Mutations in an antibody against an acyl carrier protein

The target is an acyl carrier protein from Thermotogota, a small, acidic protein of the kind that carries growing fatty acid chains. Its binding site is a helical surface with neighbouring loops, where hydrophobic side chains lie among acidic ones. All structures and binding effects here are computed, not measured, and may be mistaken.

Target sequence: MTKNEVFGQIKKIIVEKFNLEEEEIKLGSSFVEDLGADSLDLVDLVMALEDEFGIKIEENDTDTLKCIEDVVNFIYEKLGGAADEEDVTEDVDEDSDEKVNADELDE

Starting antibody Fv: VH: EVKLEESGGGLVQPGGSMKLSCVASGFTLDYAAMNWVRQSPEKGLEWVAEILTGTYSGVTYYAESVKGRFTISSDKSKRSVYLQMNNLRAEDTGIYFCSLRTHGVEYWGQGTLVTVSS VL: QAVVTQESALTTSPGETVTLTCRSSTGAAIKINSVNWVQEKPDHLFTGLIGGTSNRAPGVPARFSGSLIGDKAALTITGAQTDDEAIYFCALITASYIVFGGGTKLTVL

Binder residues are marked HC (heavy chain) or LC (light chain) and numbered sequentially along each chain; unmarked residues are the target's. Initially, HC Tyr31, HC Ala33, HC Arg101 and HC His103 surround Leu40, while HC Tyr56 lies against Val43, Val46 and Thr62. Each variant is built on the reference, the best design so far, and compared with it.

1. Does changing HC alanine 33 to histidine, LC asparagine 33 to tyrosine and LC threonine 94 to arginine make this binder stickier to the target? Prediction: No, far less sticky. In the reference, HC Ala33 rests against Leu40, LC Asn33 grazes Gly36, and LC Thr94 grazes Ala37 and Asp38. The variant cannot be placed reliably on the target. All three side chains grow, so crowding is plausible, but none can be singled out.

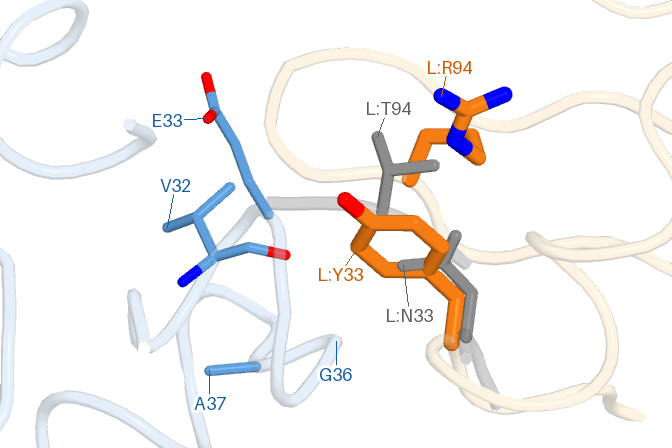
LC threonine 94 to arginine and LC asparagine 33 to tyrosine are overlaid on the reference pose near Val32, Gly36 and Ala37, with old side chains gray, new ones orange and target residues blue. These views use one predicted model apiece and draw its polar contacts as dashes; only those that persist from model to model count as bonds in the text.

2. Does changing HC tyrosine 31 to leucine, HC tyrosine 56 to arginine and LC isoleucine 32 to leucine make this a better binder? Prediction: No, a worse one. HC Tyr31 in CDR-H1 normally covers Leu40, Val43 and Met47 and hydrogen-bonds to Asp44, a bond leucine cannot make. The ring of HC Tyr56 also goes, while LC Ile32 has only a marginal contact to lose. The new binding geometry is uncertain, as is each mutation's share of the loss.

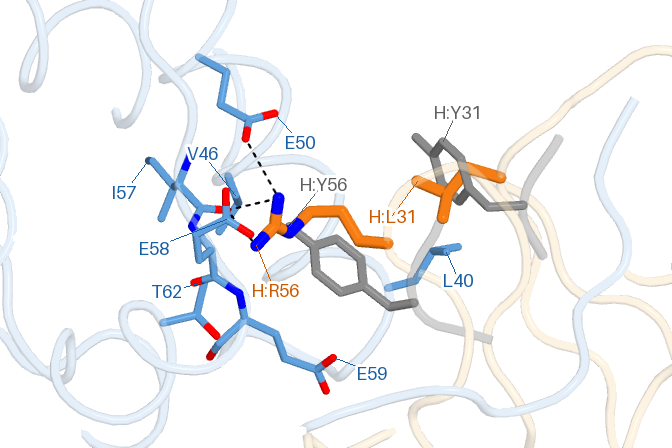
HC tyrosine 56 to arginine and HC tyrosine 31 to leucine are shown with Leu40, Val46, Glu50 and Thr62.

3. Does changing HC glycine 58 to phenylalanine make the binder–target association less stable? Prediction: No, it becomes more stable. This CDR-H2 glycine has no lasting contact with the target, whereas phenylalanine lies against Glu59. The added surface may explain the gain, although replacing glycine could also stiffen the loop. This variant becomes the reference.

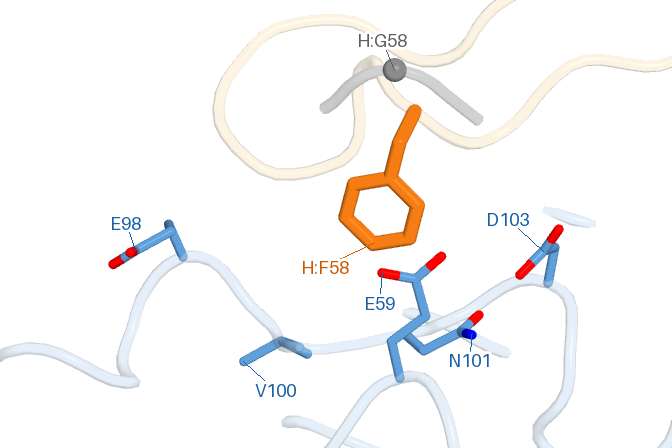
HC glycine 58 to phenylalanine is shown with Glu59, Glu98 and Val100.

4. Good or bad for binding: HC tyrosine 31 to isoleucine, HC leucine 52 to glutamine and LC serine 96 to arginine? Prediction: Very bad. Isoleucine cannot keep the hydrogen bond from HC Tyr31 to Asp44, and glutamine puts a polar group where HC Leu52 meets Ser39. LC Ser96 has no regular partner. No dependable complex emerges, so the lost bond is only one possible cause.

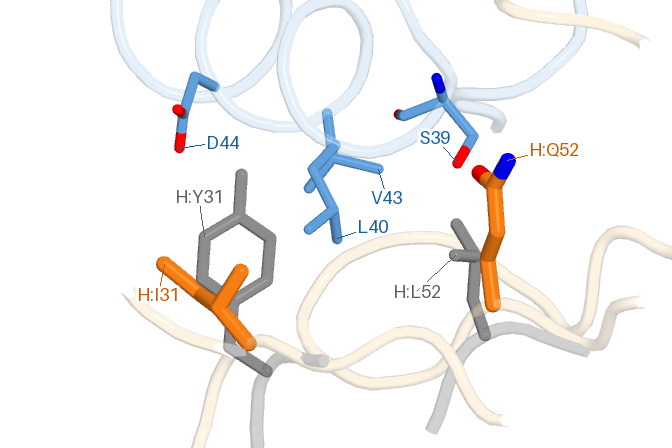
HC tyrosine 31 to isoleucine and HC leucine 52 to glutamine are overlaid on the reference pose near Ser39, Leu40, Val43 and Asp44.

5. Suppose HC valine 59 to lysine, LC isoleucine 32 to lysine and LC alanine 95 to isoleucine were present. Would this become a poorer binder? Prediction: Yes, a poorer one. HC Lys59 touches Glu59 and forms a salt bridge with Asp63, where valine had no steady partner. LC Lys32 brushes Leu20 instead of the stretch from Glu33 to Gly36, and LC Ile95 keeps alanine's contacts with Val32 and Asp38. However, the binder shifts and HC His103 loses its hydrogen bond to Asp44. The new salt bridge apparently cannot compensate.

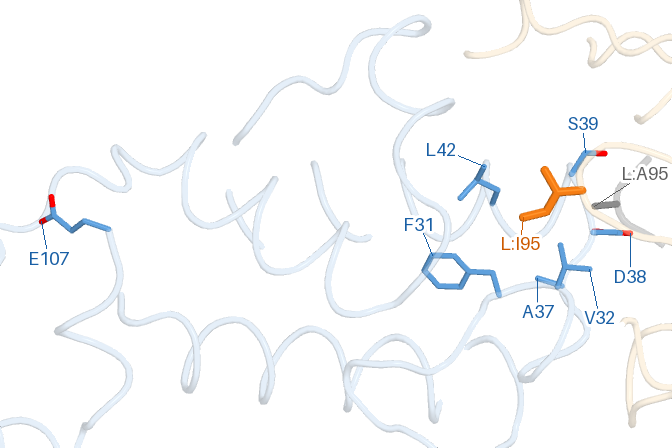
LC alanine 95 to isoleucine is shown with Val32, Asp38 and Leu42.

6. True or false: changing HC alanine 33 to valine, HC histidine 103 to arginine and LC isoleucine 32 to methionine alters binding very little. Prediction: False; binding deteriorates sharply. In the reference, HC Ala33 and HC His103 both touch Leu40, and the histidine hydrogen-bonds to Asp44; LC Ile32 is peripheral. Arginine suits an acidic partner in principle, but it and valine may be too bulky here. This remains conjecture, since the variant finds no clear binding position.

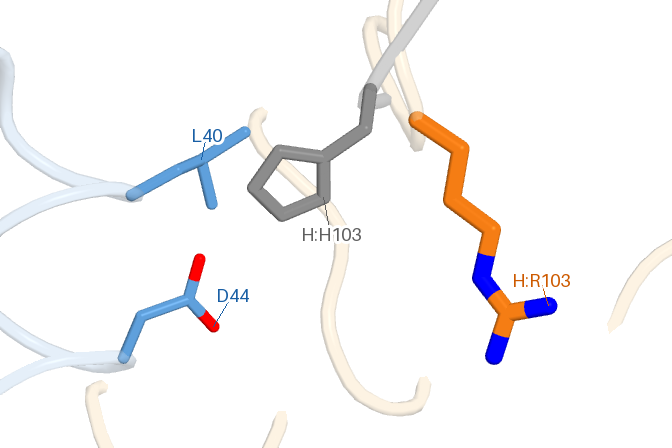
HC histidine 103 to arginine is overlaid on the reference pose beside Leu40 and Asp44.

7. Does changing HC alanine 33 to lysine, HC tyrosine 56 to arginine and LC isoleucine 32 to histidine make this binder stickier? Prediction: No, much less sticky. Lysine brings a long, charged chain to the spot facing hydrophobic Leu40, the tyrosine ring against Val43 is removed, and a glancing LC contact changes. The variant's placement is unresolved. Histidine, valine and lysine at HC 33 all accompany large losses, suggesting limited room, though none is tested alone.

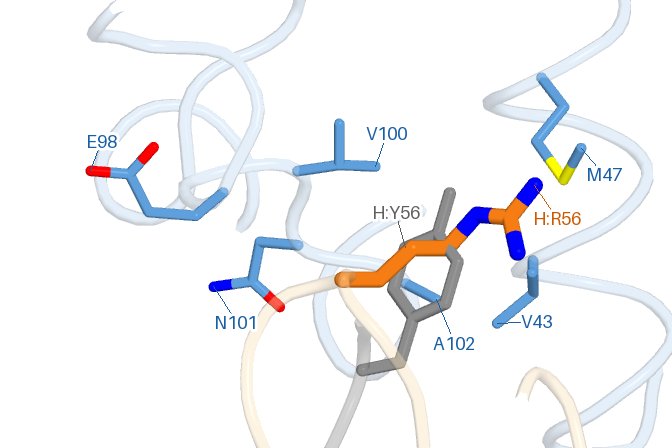
HC tyrosine 56 to arginine is overlaid on the reference pose near Val43 and Met47.

8. Does changing HC tyrosine 31 to tryptophan, HC threonine 55 to valine and LC isoleucine 32 to glutamate make this a better binder? Prediction: No, a far worse one. Tryptophan is aromatic but lacks tyrosine's hydroxyl for bonding to Asp44. Glutamate adds negative charge near Glu33 and Asp34, while HC Thr55 has no consistent contact to lose. Poor ring fit or repulsion could be responsible, but there is no trustworthy model of the complex to decide.

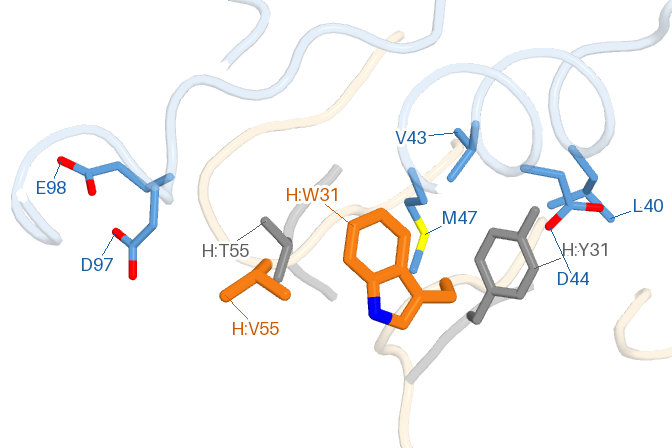
HC tyrosine 31 to tryptophan and HC threonine 55 to valine are overlaid on the reference pose near Leu40, Val43, Asp44 and Met47.

9. Does changing HC tyrosine 56 to arginine, HC serine 57 to leucine and LC asparagine 33 to histidine make the association less stable? Prediction: No, it becomes more stable. Where tyrosine touched Val43, HC Arg56 forms salt bridges with Glu50 and Glu58 and hydrogen-bonds to the Ile57 backbone, despite lying against like-charged Lys56. HC Leu57 reaches Val46, Glu58 and Glu59, which serine did not, and LC His33 meets Val32. HC Leu52 and HC Thr55 gain Val43 contacts, while a few others lapse, including HC Phe58 against Glu59. The same arginine appears in variants 2 and 7, so its value probably depends on the accompanying mutations. All three are carried into the new reference.

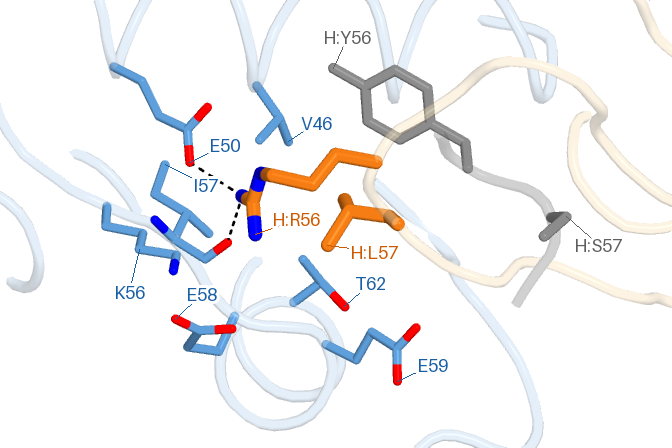
HC tyrosine 56 to arginine and HC serine 57 to leucine are shown with Val46, Glu50, Glu58 and Glu59, the old binder overlaid on the new pose.

10. Good or bad for binding: HC alanine 32 to proline? Prediction: Bad. Either residue only skims Leu40. Neighbouring HC Tyr31 loses a hydrogen bond to the Leu40 backbone, although HC Arg101 and HC His103 gain contacts. Proline's rigid backbone may distort CDR-H1, but the contacts alone do not settle the matter.

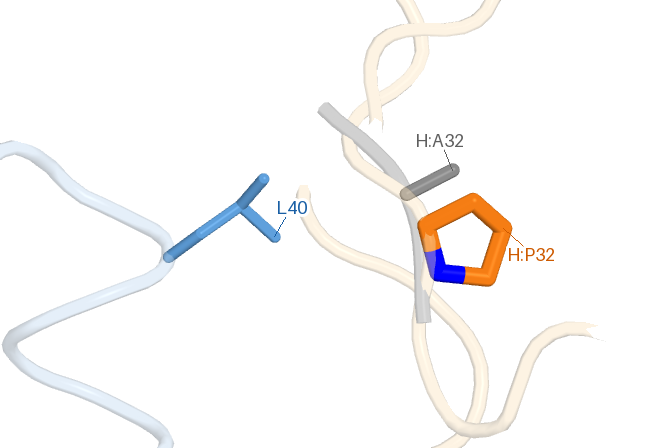
HC alanine 32 to proline is shown beside Leu40.

11. Suppose HC leucine 57 to lysine were present. Would this become a poorer binder? Prediction: Yes, a much poorer one. Leucine touches Val46, Glu58 and Glu59; lysine keeps only Glu59 and forms no salt bridge. HC Tyr31 also loses its hold on Leu40, and HC Leu52 on Val43. This single mutation suggests that the position needs hydrophobic bulk more than positive charge, despite its acidic neighbours.

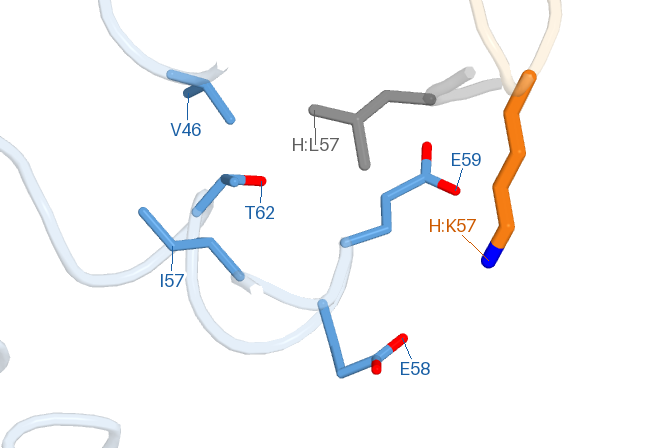
HC leucine 57 to lysine is shown with Val46, Glu58 and Glu59.

12. True or false: changing HC threonine 53 to isoleucine, HC threonine 55 to valine and LC serine 96 to glutamate alters binding very little. Prediction: False; binding improves. HC Val55 keeps threonine's contact with Val43, offering a methyl in place of a hydroxyl, which should suit that hydrophobic partner. Neither other position engages the target, before or after. HC Arg101 regains a hydrogen bond to Ser39 and HC His103 gains contacts with Leu40 and Asp41, while HC Tyr31 and HC Leu52 each lose an interaction with Leu40. The benefit may be indirect, and no one mutation can claim it. This variant becomes the reference.

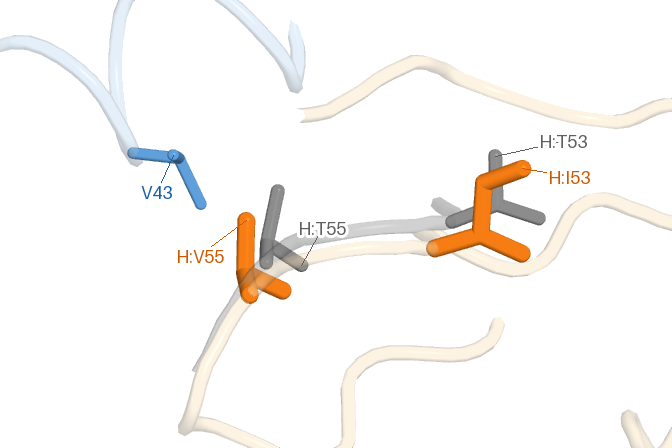
HC threonine 55 to valine and HC threonine 53 to isoleucine are shown with Val43.

13. Does changing HC leucine 57 to valine, LC threonine 94 to asparagine and LC alanine 95 to valine make this binder stickier? Prediction: No, less sticky. The shorter HC Val57 keeps Glu59 but loses Glu58, and HC Leu52 parts from Val43. In CDR-L3, LC Asn94 stays marginal and LC Val95 adds Leu42. The same Glu58 and Val43 contacts vanish in variant 11, which points to HC 57 without proving it.

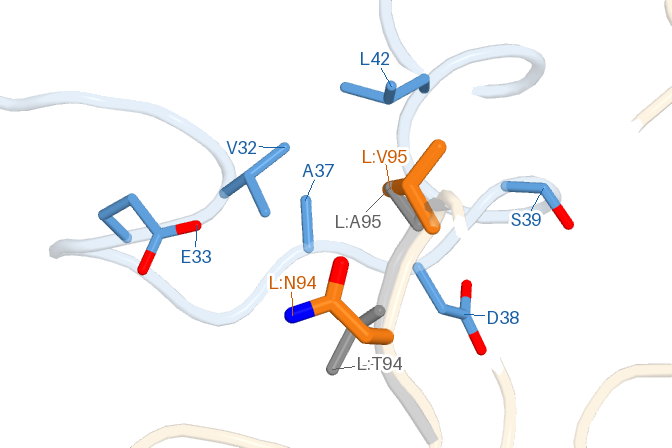
LC alanine 95 to valine and LC threonine 94 to asparagine are shown with Val32, Asp38 and Leu42.

14. Does changing HC arginine 56 to lysine, LC isoleucine 32 to leucine and LC isoleucine 93 to tyrosine make this a better binder? Prediction: No, a far worse one. HC Lys56 keeps the charge but loses both salt bridges and the bond to the Ile57 backbone, perhaps because it lacks arginine's broad, branched tip. LC Tyr93 only brushes Asp38, which isoleucine touched firmly. LC Leu32 sits closer against Leu35 and Gly36, apparently too little to offset these losses.

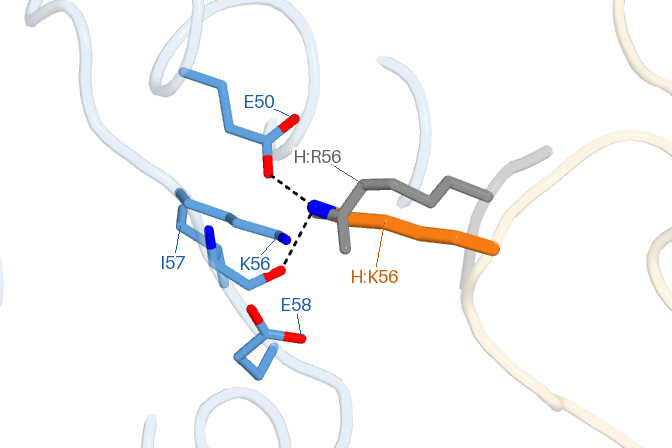
HC arginine 56 to lysine is shown with Glu50, Lys56, Ile57 and Glu58.

15. Does changing LC threonine 94 to alanine make the association less stable? Prediction: No, stability is about the same. Both residues make only faint contact around Ala37 and Asp38, so threonine's hydroxyl seems dispensable. Changes elsewhere, including a salt bridge from LC Glu96 to Lys66, bring no net gain. The reference keeps threonine.

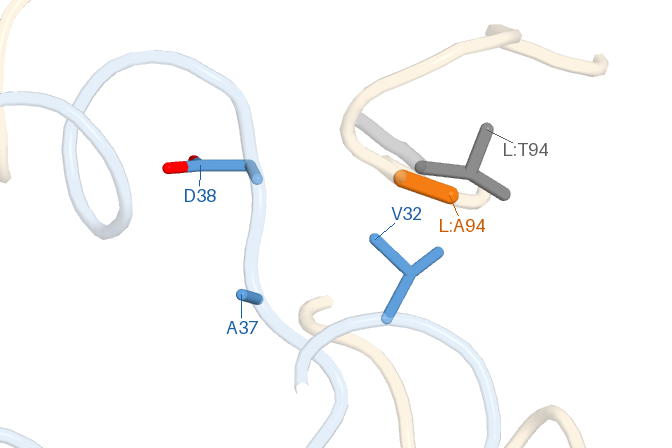
LC threonine 94 to alanine is shown with Val32, Ala37 and Asp38.

16. Good or bad for binding: HC leucine 52 to proline, HC arginine 56 to tyrosine and HC arginine 101 to glutamate? Prediction: Very bad. HC Pro52 keeps Val43 but loses Ser39. HC Tyr56 offers one hydrogen bond to Glu50 in place of arginine's network. In CDR-H3, HC Glu101 gives up Ser39 and Leu40 and turns a salt bridge with Asp38 into a meeting of like charges. Losing both charged anchors is a likely cause, though the mutations are not separated.

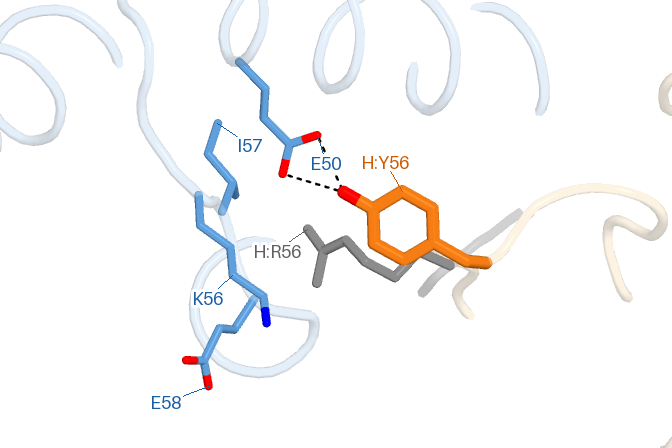
HC arginine 56 to tyrosine is shown with Glu50, Lys56, Ile57 and Glu58.

17. Suppose LC glutamate 96 to glutamine were present. Would this become a poorer binder? Prediction: No, about as good as before. Glutamate has no persistent partner in the reference, and glutamine merely grazes Val32. Negative charge here therefore seems unnecessary for the gain in variant 12. The reference is unchanged.

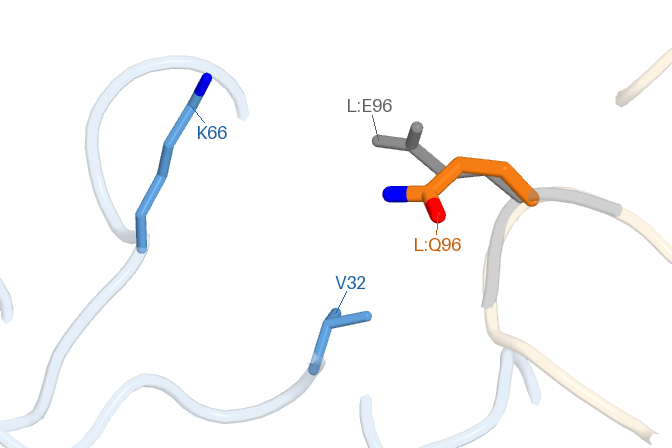
LC glutamate 96 to glutamine is shown with Val32 and Lys66.

The best design overall is variant 12, with a confidently modelled interface and far better predicted binding than the start. It carries HC Ile53, HC Val55, HC Arg56, HC Leu57, HC Phe58, LC His33 and LC Glu96.

Final sequence: VH: EVKLEESGGGLVQPGGSMKLSCVASGFTLDYAAMNWVRQSPEKGLEWVAEILIGVRLFVTYYAESVKGRFTISSDKSKRSVYLQMNNLRAEDTGIYFCSLRTHGVEYWGQGTLVTVSS VL: QAVVTQESALTTSPGETVTLTCRSSTGAAIKIHSVNWVQEKPDHLFTGLIGGTSNRAPGVPARFSGSLIGDKAALTITGAQTDDEAIYFCALITAEYIVFGGGTKLTVL

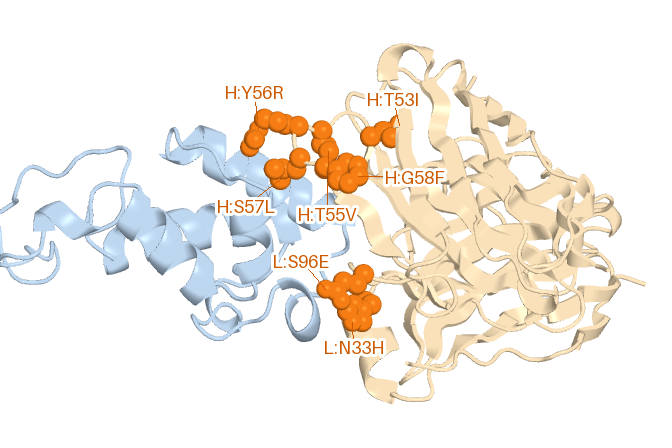
The final complex is shown with the target pale blue, the binder pale orange and side chains that differ from the start as orange spheres.

What does this target want from a binder? The predictions favor a close fit around Leu40 and Val43, bordered by polar anchors. Around Leu40, that means tyrosine at HC 31 and histidine at HC 103, both hydrogen-bonding to Asp44, with a small alanine at HC 33. Hydrophobic HC Leu52 and HC Val55 cover Val43. Arginine at HC 101 pairs with Asp38, arginine at HC 56 bridges Glu50 and Glu58, and HC Glu50 hydrogen-bonds to Ser39. Leucine at HC 57 and phenylalanine at HC 58 are favored beside Glu59, although the latter's final contact is a backbone hydrogen bond. LC His33, LC Ile93 and LC Ala95 support the edge at Val32 and Asp38, while LC 94 and LC 96 tolerate modest changes.

The predictions most directly disfavor proline at HC 32 and lysine at HC 57. Combined mutations also argue against enlarging HC 33, replacing HC Tyr31 or either anchoring arginine, and placing an acid opposite Asp38. Even on this acidic target, positive charge appears useful only where the side chain fits and reaches its partners.